Reading an antibody interface on a UPF0033 domain protein, one round at a time

Our target is a UPF0033 domain-containing protein from Candidatus Marsarchaeota, and the binder is an antibody Fv, with VH and VL each numbered sequentially.

Target sequence: MDFGYQLKLERILDVTGKFCPEPVLRVMQAMESLKKGDLLVVLADDPAAERDLVEWAKRKNYKVVSLEKTGRTIKVVIEKAQ

Starting binder, our first parent: VH: QVQLQESGAELVRPGASVKLSCKASGYLSTFYSNNWVKQRPGQGLEWIGNIDSVIGTINYNQKFKDKATLTVDKSSNTAYIQLSSPTSEDSAVYYCTRKEFYFVYWGQGTTLTVSA VL: DIQLTQSPALMSASPGEKVTMTCSASSSVYFIYWYQQKPRSSPKPWIYLTSNLASGVPARFSGSGSGTSYSLTISSMEAEDAATYYCQQLYSTPYTFGGGTKLELK

Predicted complex (target, then binder):
């Protein structure tokens, strides 16, 4: 599958300043309004959020297409794969 | 399809500031960053820095913070790198590259030669 | 900063041989990206997200790994595969590349 495909919708969710479990809960809520193939860009700075979001996305069979850390801020891009 | 066209090769004297350009054309996604990569002759690749379209910040590799200044002109889709006080260590090929989720699009490279 | 160490720095392979090169990270990076570069050319995207082939990359290439240990494998060497291969991490700034593995045709 070619990664250069076109995605129609991207949404940004800023959960910086939130602590476990709120970042994952907010991501779950945002995903309800998205369609298959949409991207959610998540900004978080809770130290636990990185692991929690990756594990949650894996359990949902969503795809993490980018995970980056700048200072304390984590940027995770999750594709709603189903 | 994005194409990146870099400016032509440069020969400069030590200390004479130089500004290289990279014009993007074709389909442009909403999420990207403009990145610059240095490669000295026969050597590997070094990331210089970027300008991120999502956050809108400029990030530098600390090694290049006092050497390079990155800017963009959004109206012309052109990214720039300015190199201050060049020395022979700055002689290299400079690539512009666009990161959507990784470095997908690369310019052809601009060779900078700093005379002895 | 996250250092990427590629091994070997230089290797040779005859047509048909299996080739494996490695990329070791000084800390966990989640994904490794690979680029092929031939003389006088820009790096080309080769493998992304550790194991996905970029457009136009022959199926004889594969990537694998996790944590700090990653590899690129060519199942059967072809003459056109002679090039330098760089691994890259995009987890934290500064983004870093490995030093490269130069693959030559024997």
């Amino acid at each position: 599958m070619d990664f250069g495909y076109q995605l129609k919708l991207e949404r940004i969710l800023d959960v910086t300043g939130k602590f476990c479990p709120e970042p994952v809960l907010r991501v779950m809520q945002a995903m309800e309004s998205l369609k298959k193939g949409d991207l959610l860009v998540v900004l978080a700075d809770d130290p636990a959020a990185e692991r929690d979001l990756v594990e949650w996305a894996k359990r949902k069979n969503y795809k993490v297409v980018s995970l980056e850390k700048t200072g304390r801020t984590i940027k995770v891009v999750i594709e709603k794969a189903q | 399809q994005v194409q990146l066209q870099e400016s032509g090769a440069e020969l400069v004297r030590p200390g004479a500031s130089v500004k290289l350009s990279c014009k993007a054309s074709g389909y442009l996604s909403t999420f990207y960053s403009n990145n610059w990569v240095k490669q000295r002759p026969g050597q590997g690749l070094e990331w210089i820095g970027n300008i991120d379209s999502v956050i809108g910040t400029i990030n530098y590799n600390q090694k290049f913070k006092d050497k390079a200044t990155l800017t963009v002109d959004k109206s012309s889709n052109t990214a720039y790198i300015q190199l201050s006080s060049p020395t022979s260590e700055d002689s290299a090929v400079y690539y512009c590259t666009r990161k959507e989720f990784y470095f997908v699009y690369w310019g052809q490279g601009t060779t900078l030669t700093v005379s002895a | 900063d996250i250092q990427l160490t590629q091994s070997p720095a230089l290797m040779s392979a005859s047509p048909g041989e299996k080739v494996t090169m490695t990329c070791s990270a000084s800390s966990s990076v989640y994904f490794i990206y690979w680029y092929q570069q031939k003389p006088r050319s820009s790096p080309k995207p080769w493998i992304y997200l550790t194991s996905n082939l970029a457009s136009g990359v022959p199926a004889r290439f594969s990537g694998s790994g996790s944590g700090t240990s990653y590899s690129l494998t060519i199942s059967s060497m072809e003459a056109e595969d002679a090039a330098t291969y760089y691994c890259q991490q995009l987890y934290s700034t500064p983004y870093t590349f490995g030093g490269g593995t130069k693959l030559e045709l024997k």

Everything here, structures and outcomes alike, is computed rather than measured: each effect on binding is a prediction, judged from how convincing a modelled interface looks.

We begin in CDR-L3 with one change in VL, p.Ser92Glu. The parent's Ser92 only grazes target Lys69. Predicted binding is reduced, and the parent stays. Glu92 still only grazes Lys69, so an opposite charge nearby has not become a salt bridge. The contacts don't explain the drop itself.

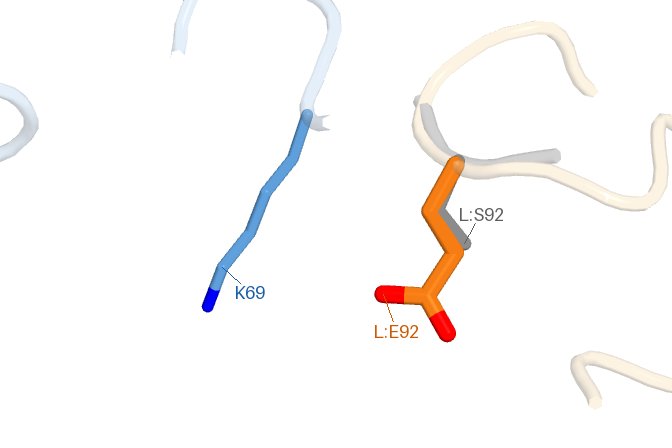
VL p.Ser92Glu near target Lys69, with the old side chain gray, the new one orange and the target blue. The close-ups each come from a single predicted structure, whose polar contacts are dashed; the text goes by what most predictions agree on, which may be fewer bonds.

The second round combines VH p.Tyr102Glu, in CDR-H3, with VL p.Leu90Asp, p.Tyr91Phe and p.Tyr95Asp, all in CDR-L3. In the parent, Tyr102 packs against target Phe3 and Leu90 lightly meets Leu67 and Glu68. Tyr91 hydrogen-bonds to Glu50, packs on Glu50, Leu67 and Lys69, and pairs backbone to backbone with Lys69. Tyr95 hydrogen-bonds to Glu68. Predicted binding is greatly reduced, with no reliable placement of the variant, so the parent stays. New acids near the target's own Glu68 probably repel it, though the changes can't be separated.

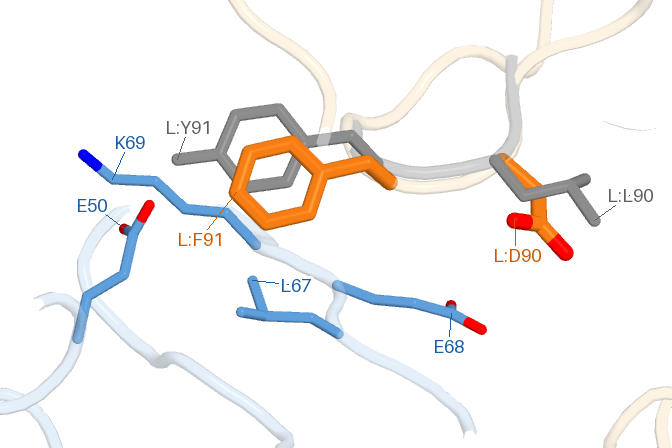
VL p.Tyr91Phe and p.Leu90Asp, laid onto the earlier design's pose, near target Glu50, Leu67, Glu68 and Lys69.

Next come four VL changes: p.Tyr30His and p.Phe31Tyr in CDR-L1, p.Leu49Met in CDR-L2 and p.Tyr91Ile in CDR-L3. Tyr30, like Tyr91, hydrogen-bonds to target Glu50 and packs on Glu50 and Leu67. Phe31 packs on Val64, and Leu49 on Val65. Again predicted binding is greatly reduced, the modelled pose is unreliable, and the parent is kept. One plausible cost is at position 91, where Ile has no hydroxyl to offer Glu50.

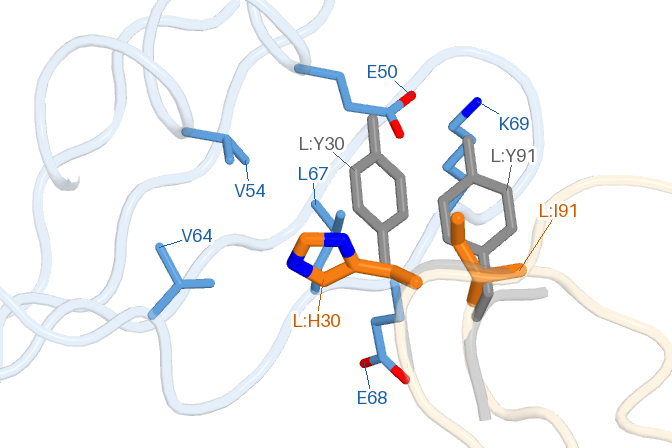
VL p.Tyr91Ile and p.Tyr30His near target Glu50, Val54, Val64, Leu67, Glu68 and Lys69.

The fourth round pairs VH p.Lys99Tyr, in CDR-H3, with VL p.Leu90Trp, p.Tyr91Lys and p.Ser92Asp. Lys99 forms a salt bridge with target Glu68; the three VL residues have the contacts already described. The model finds no dependable pose, predicted binding is greatly reduced, and the parent stands. Tyr99 can't replace the positive charge facing Glu68, while Lys91 brings one towards Lys69. Either may contribute.

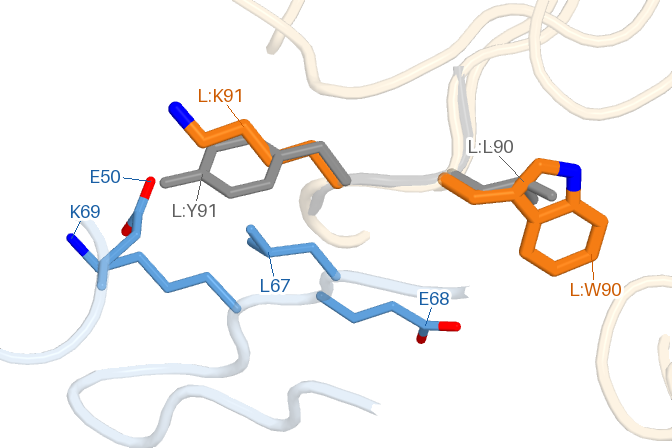
VL p.Tyr91Lys and p.Leu90Trp, laid onto the earlier design's pose, near target Glu50, Leu67, Glu68 and Lys69.

Now VL p.Phe31Tyr is made alone. The parent's Phe31 packs on target Val64. Predicted binding is reduced, and we keep the parent. Curiously, the Tyr31 side chain gains a hydrogen bond to the backbone of Val64, and VH Tyr27 now packs on Leu7. The contacts look no poorer, so they don't explain the result.

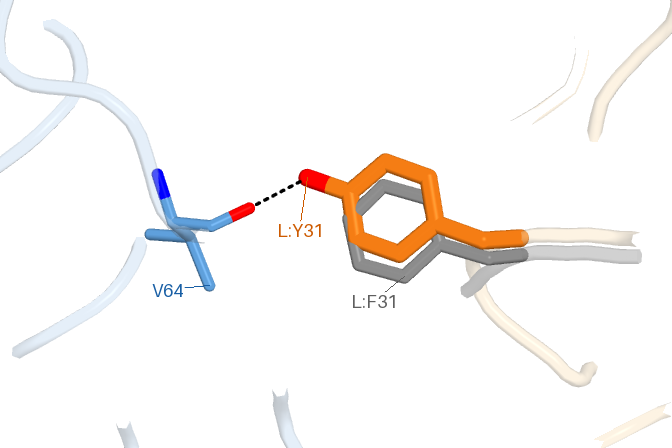
VL p.Phe31Tyr beside target Val64.

The sixth round has four VL changes: p.Phe31Trp, p.Tyr48Glu, p.Leu90Gly and p.Tyr91Trp. Tyr48 is a framework residue that packs on target Phe3; the others sit as before. Predicted binding is essentially unchanged, so the parent remains. The pose shifts. Trp31 covers Val64, Ser66 and Leu67, while Trp91 keeps its packing and backbone pairing but loses the hydrogen bond to Glu50. Glu48 has no steady contact. Larger aromatic surfaces may offset what is lost.

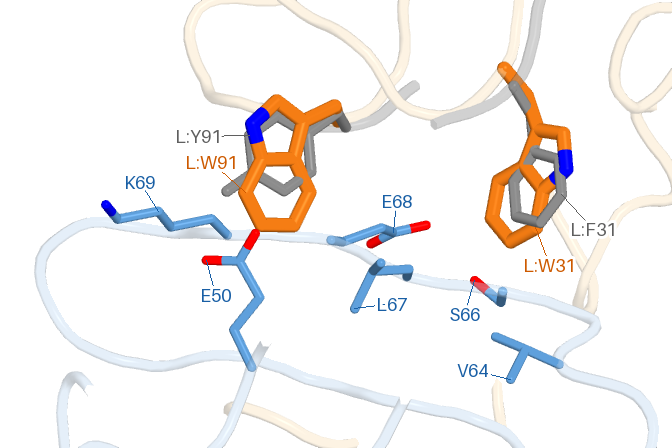
VL p.Tyr91Trp and p.Phe31Trp near target Glu50, Val64, Ser66, Leu67, Glu68 and Lys69.

Here VH takes p.Thr30Asn in CDR-H1 and p.Val54Asp in CDR-H2, and VL takes p.Phe31Glu and p.Ser55Tyr in CDR-L2. Thr30 grazes target Glu10, Val54 packs on Ile12, Phe31 packs on Val64, and Ser55 has no steady contact. Predicted binding is greatly reduced without a trustworthy pose, and the parent stays. A charged Asp54 is a poor match for greasy Ile12, which may be part of the cost.

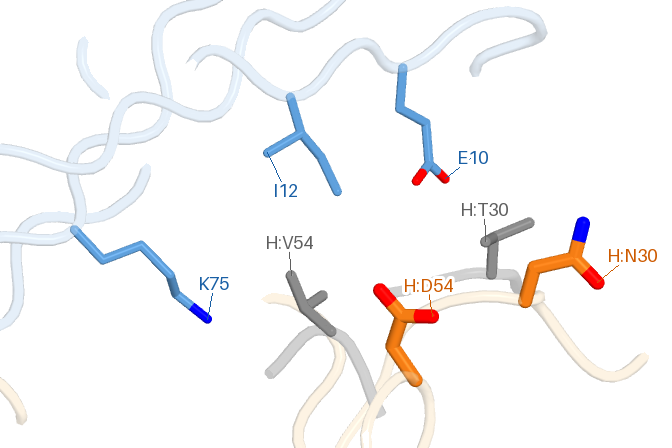
VH p.Val54Asp and p.Thr30Asn, laid onto the earlier design's pose, near target Glu10, Ile12 and Lys75.

Round eight is all VL: p.Phe31Asp, p.Tyr48Leu, p.Leu49Tyr and p.Leu90Phe. The old residues touch Val64, Phe3, Val65, and Leu67 with Glu68, respectively. Predicted binding is about the same, and the parent is retained. Asp31 and Leu48 lose steady contact, but the Tyr49 side chain hydrogen-bonds to the backbone of Val64 and still packs on Val65. The pose shifts, and VL Tyr30 loses Glu50 while VH Lys99 gains Ser66. These gains and losses may balance.

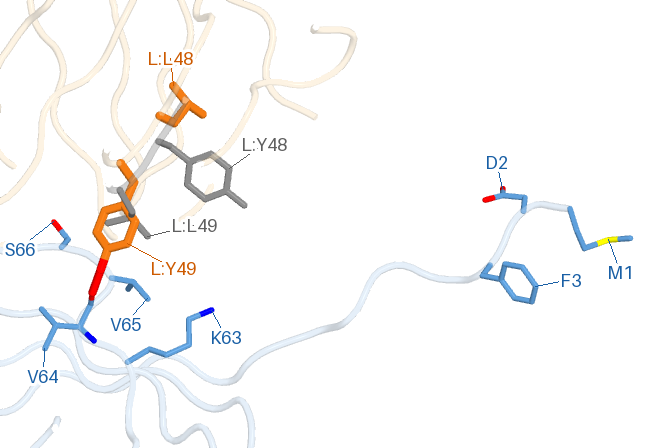
VL p.Leu49Tyr and p.Tyr48Leu near target Met1, Asp2, Phe3, Lys63, Val64, Val65 and Ser66.

Back in CDR-L3, VL takes p.Ser92Ile and p.Tyr95Phe together. Ser92 grazes target Lys69, and Tyr95 hydrogen-bonds to Glu68. Predicted binding is greatly improved, so this pair becomes the parent. Phe95 now packs on Glu68, Ile92 still only grazes Lys69, and across in VH, Phe31 reaches Val77 and Lys99 hydrogen-bonds to Ser66. Extra apolar surface in CDR-L3 may help, but the pair doesn't tell us which change matters more.

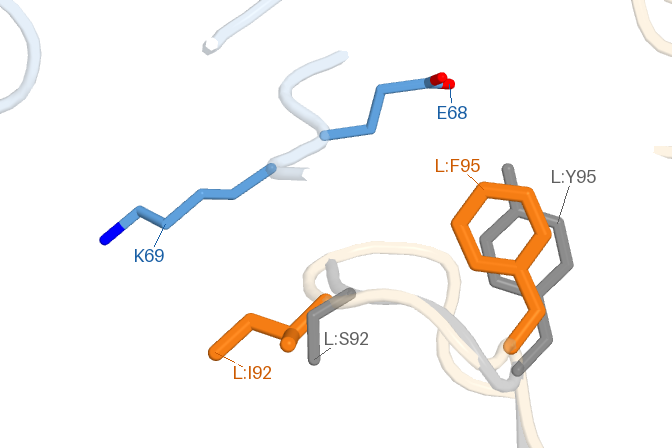
VL p.Tyr95Phe and p.Ser92Ile near target Glu68 and Lys69.

On that parent, VH p.Thr30Asn joins VL p.Tyr30Leu, p.Leu49Glu and p.Phe95Val. Thr30 now hydrogen-bonds to target Glu10, partly through its backbone; Tyr30 bonds to Glu50 and packs on Glu50, Val54 and Leu67; Leu49 packs on Val65, and Phe95 on Glu68. Predicted binding is greatly reduced, and the parent holds. Glu49 gains a salt bridge with Lys63, but Asn30 and Leu30 only graze the target and Val95 loses steady contact. Leu30 can't hydrogen-bond through its side chain to Glu50, a likely part of the loss.

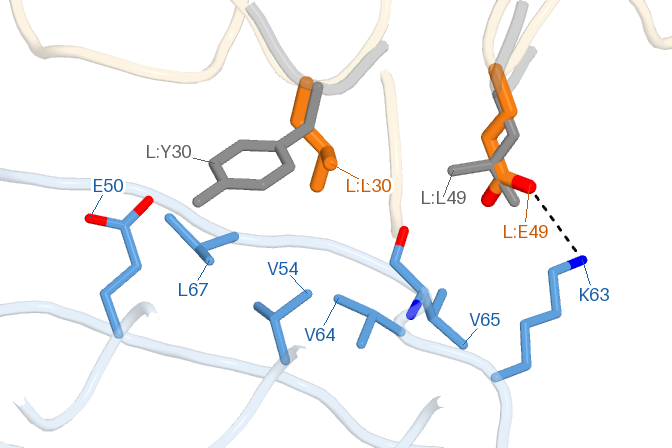
VL p.Tyr30Leu and p.Leu49Glu near target Glu50, Val54, Lys63, Val64, Val65 and Leu67.

Next, VH p.Phe31Lys and p.Ile55Tyr combine with VL p.Leu90Phe and p.Thr93Asp. Phe31, in CDR-H1, packs on target Glu10, Val41 and Val77; Ile55, in CDR-H2, on Leu43. Leu90 makes slight contact, and Thr93 pairs through its backbone with Lys69 and hydrogen-bonds to Thr70. Predicted binding is greatly reduced, no pose is reliable, and the parent stays. A charged Lys31 probably suits the two valines badly.

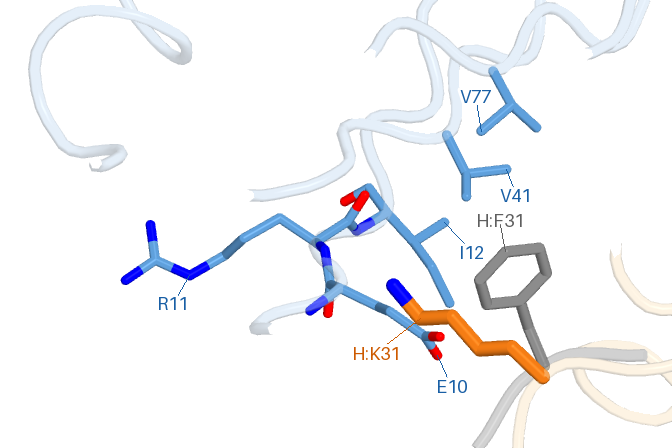
VH p.Phe31Lys, laid onto the earlier design's pose, near target Glu10, Arg11, Ile12, Val41 and Val77.

A single change follows in CDR-H3: VH p.Phe101His. Phe101 packs on target Val65. Predicted binding is improved, and His101 joins the parent. It hydrogen-bonds to Glu10 and packs on Glu10, Leu39 and Val77. Histidine is both polar and aromatic, which plausibly suits a spot where an acid lies beside apolar residues.

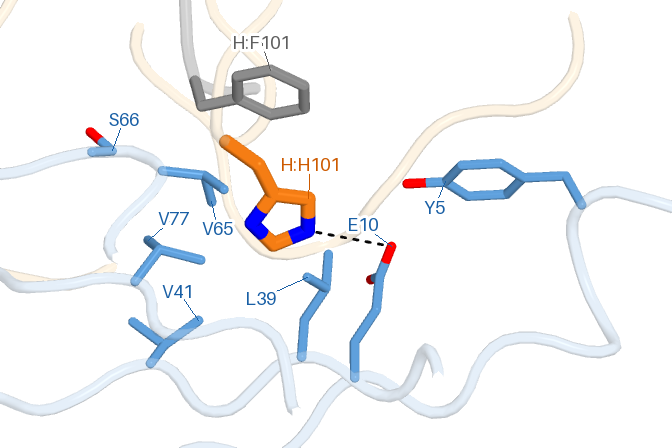
VH p.Phe101His near target Tyr5, Glu10, Leu39, Val41, Val65, Ser66 and Val77.

CDR-H2 now takes VH p.Asp52Thr and p.Asn59Thr. Asp52 forms a salt bridge with target Lys75, although Glu68 is also close, and Asn59 grazes Thr70. Predicted binding is greatly reduced; the parent is unchanged. Thr52 has no steady contact, Thr59 still only grazes Thr70, and VH Lys99 now lies near Lys75. Losing the negative charge that faced Lys75 is the likeliest cost.

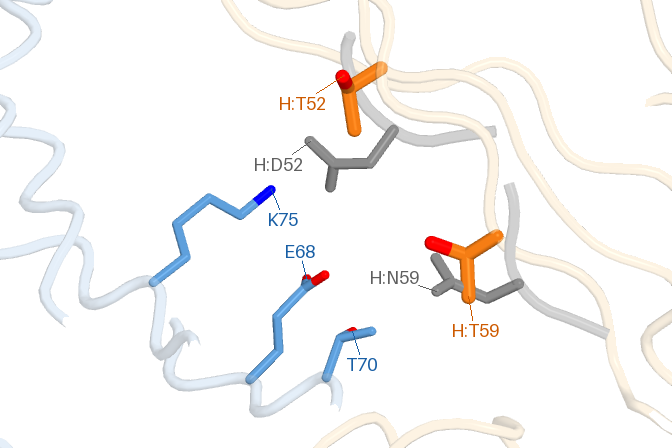
VH p.Asp52Thr and p.Asn59Thr near target Glu68, Thr70 and Lys75.

Between those positions, VH p.Ser53Thr is made alone. Ser53 has no steady target contact. Predicted binding is essentially unchanged, and we keep the parent. Thr53 doesn't touch the target either, which fits a small change at a site that isn't in contact, although VL Ile92 loses its packing on Lys69.

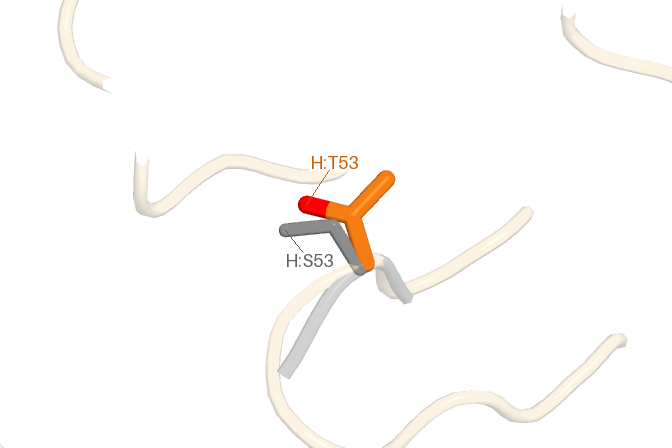
VH p.Ser53Thr, with no target residue close enough to be drawn.

This round brings VH p.Asn34Tyr in CDR-H1, p.Tyr102Ser and p.Phe103Arg in CDR-H3, and VL p.Leu90Phe. Tyr102 packs on target Val65, Leu90 grazes Leu67 and Glu68, and Asn34 and Phe103 have no steady contact. Predicted binding is improved, and all four changes enter the parent. Ser102 still packs on Val65, Phe90 grazes the same pair, and Tyr34 touches nothing. Arg103 now grazes Asp2, where opposite charges may help, but the contacts explain little of the gain.

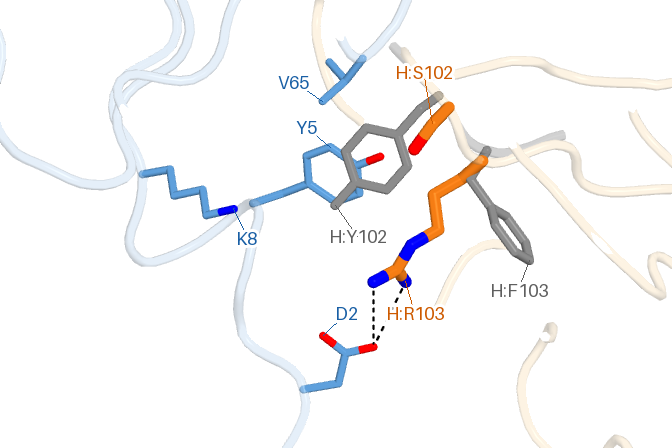
VH p.Tyr102Ser and p.Phe103Arg near target Asp2, Tyr5, Lys8 and Val65.

From there, VH p.Ile55Tyr, p.Asn59Asp and p.Tyr105Arg join VL p.Thr93Val. Ile55 packs on target Thr73, Asn59 grazes Thr70, Tyr105 has no steady contact, and Thr93 pairs through its backbone with Lys69. Predicted binding stays about the same, as does the parent. Tyr55 hydrogen-bonds to Asp14 and packs on Leu43, but Val93 loses the backbone pairing. Asp59 and Arg105 change little. Gain and loss may cancel.

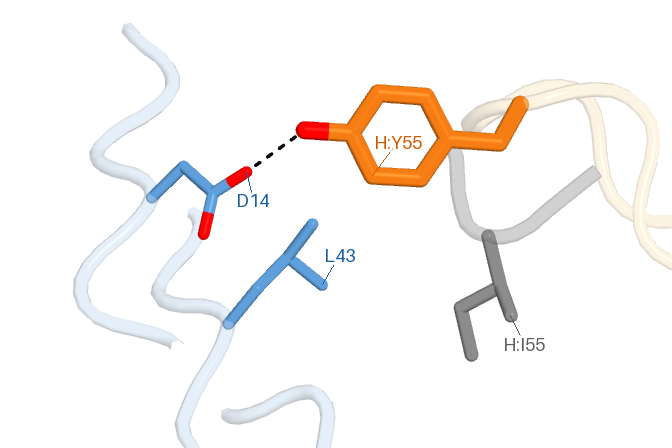
VH p.Ile55Tyr near target Asp14 and Leu43, with the old binder laid onto the new pose.

We return to CDR-H3 with VH p.Lys99Arg, p.His101Leu and p.Arg103Ile, plus VL p.Phe90Leu. Lys99 hydrogen-bonds to target Ser66 and bridges to Glu68; His101 bonds to Glu10 and packs on Glu10, Leu39 and Val77; Arg103 and Phe90 make only slight contact. Predicted binding is greatly reduced, and the parent stays. Arg99 keeps the salt bridge but not Ser66, while Leu101 packs only on Leu39. Leucine's side chain can't hydrogen-bond to Glu10, a likely contributor.

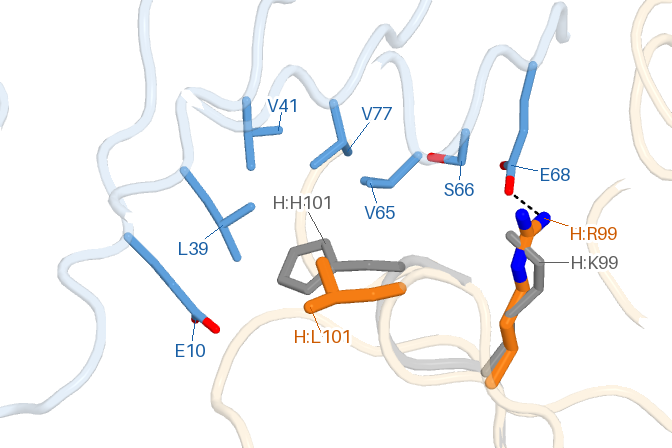
VH p.His101Leu and p.Lys99Arg near target Glu10, Leu39, Val41, Val65, Ser66, Glu68 and Val77.

So the overall best is the parent we still hold, with predicted binding greatly improved over the start. It carries VH p.Asn34Tyr, p.Phe101His, p.Tyr102Ser and p.Phe103Arg, and VL p.Leu90Phe, p.Ser92Ile and p.Tyr95Phe.

Best design: VH: QVQLQESGAELVRPGASVKLSCKASGYLSTFYSYNWVKQRPGQGLEWIGNIDSVIGTINYNQKFKDKATLTVDKSSNTAYIQLSSPTSEDSAVYYCTRKEHSRVYWGQGTTLTVSA VL: DIQLTQSPALMSASPGEKVTMTCSASSSVYFIYWYQQKPRSSPKPWIYLTSNLASGVPARFSGSGSGTSYSLTISSMEAEDAATYYCQQFYITPFTFGGGTKLELK

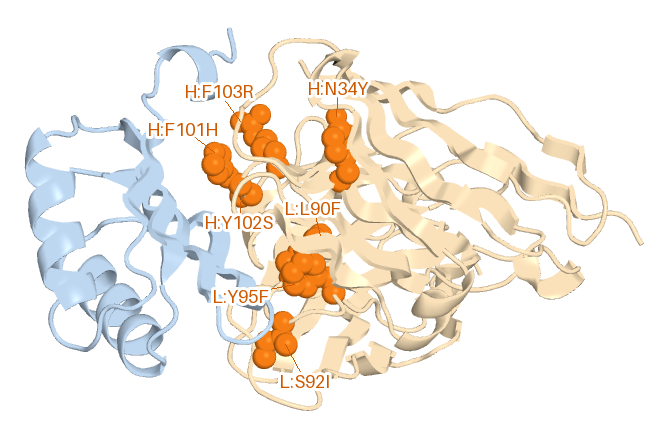
The whole final complex, with the target pale blue, the binder pale orange and the side chains that differ from the start as orange spheres.

What does this target want from a binder? The predictions favor matching a surface where charged and apolar residues alternate. In VH, they favor His101, polar and aromatic, beside Glu10, Leu39 and Val77; its gain over Phe was seen alone. Asp52 should stay acidic for Lys75, and Lys99 should stay Lys for Glu68 and Ser66, though both lessons come from combined changes. Phe31 and Val54 are best kept apolar, with the same doubt.

In VL, Tyr30 and Tyr91 both serve Glu50 through a hydroxyl and an aromatic ring. Every replacement at 30 came in a set that did badly; at 91, only Trp came in a set that held level. Phe31 is safer than Tyr, while Trp and even Asp were tolerated in mixed sets. At 92 and 95, the favored pair is Ile and Phe. Avoid acids in CDR-L3: Glu92 did worse alone, and each set with an Asp there did much worse. Finally, a new hydrogen bond or salt bridge is no guarantee: Tyr31 and Glu49 each gained one in designs predicted to bind less well.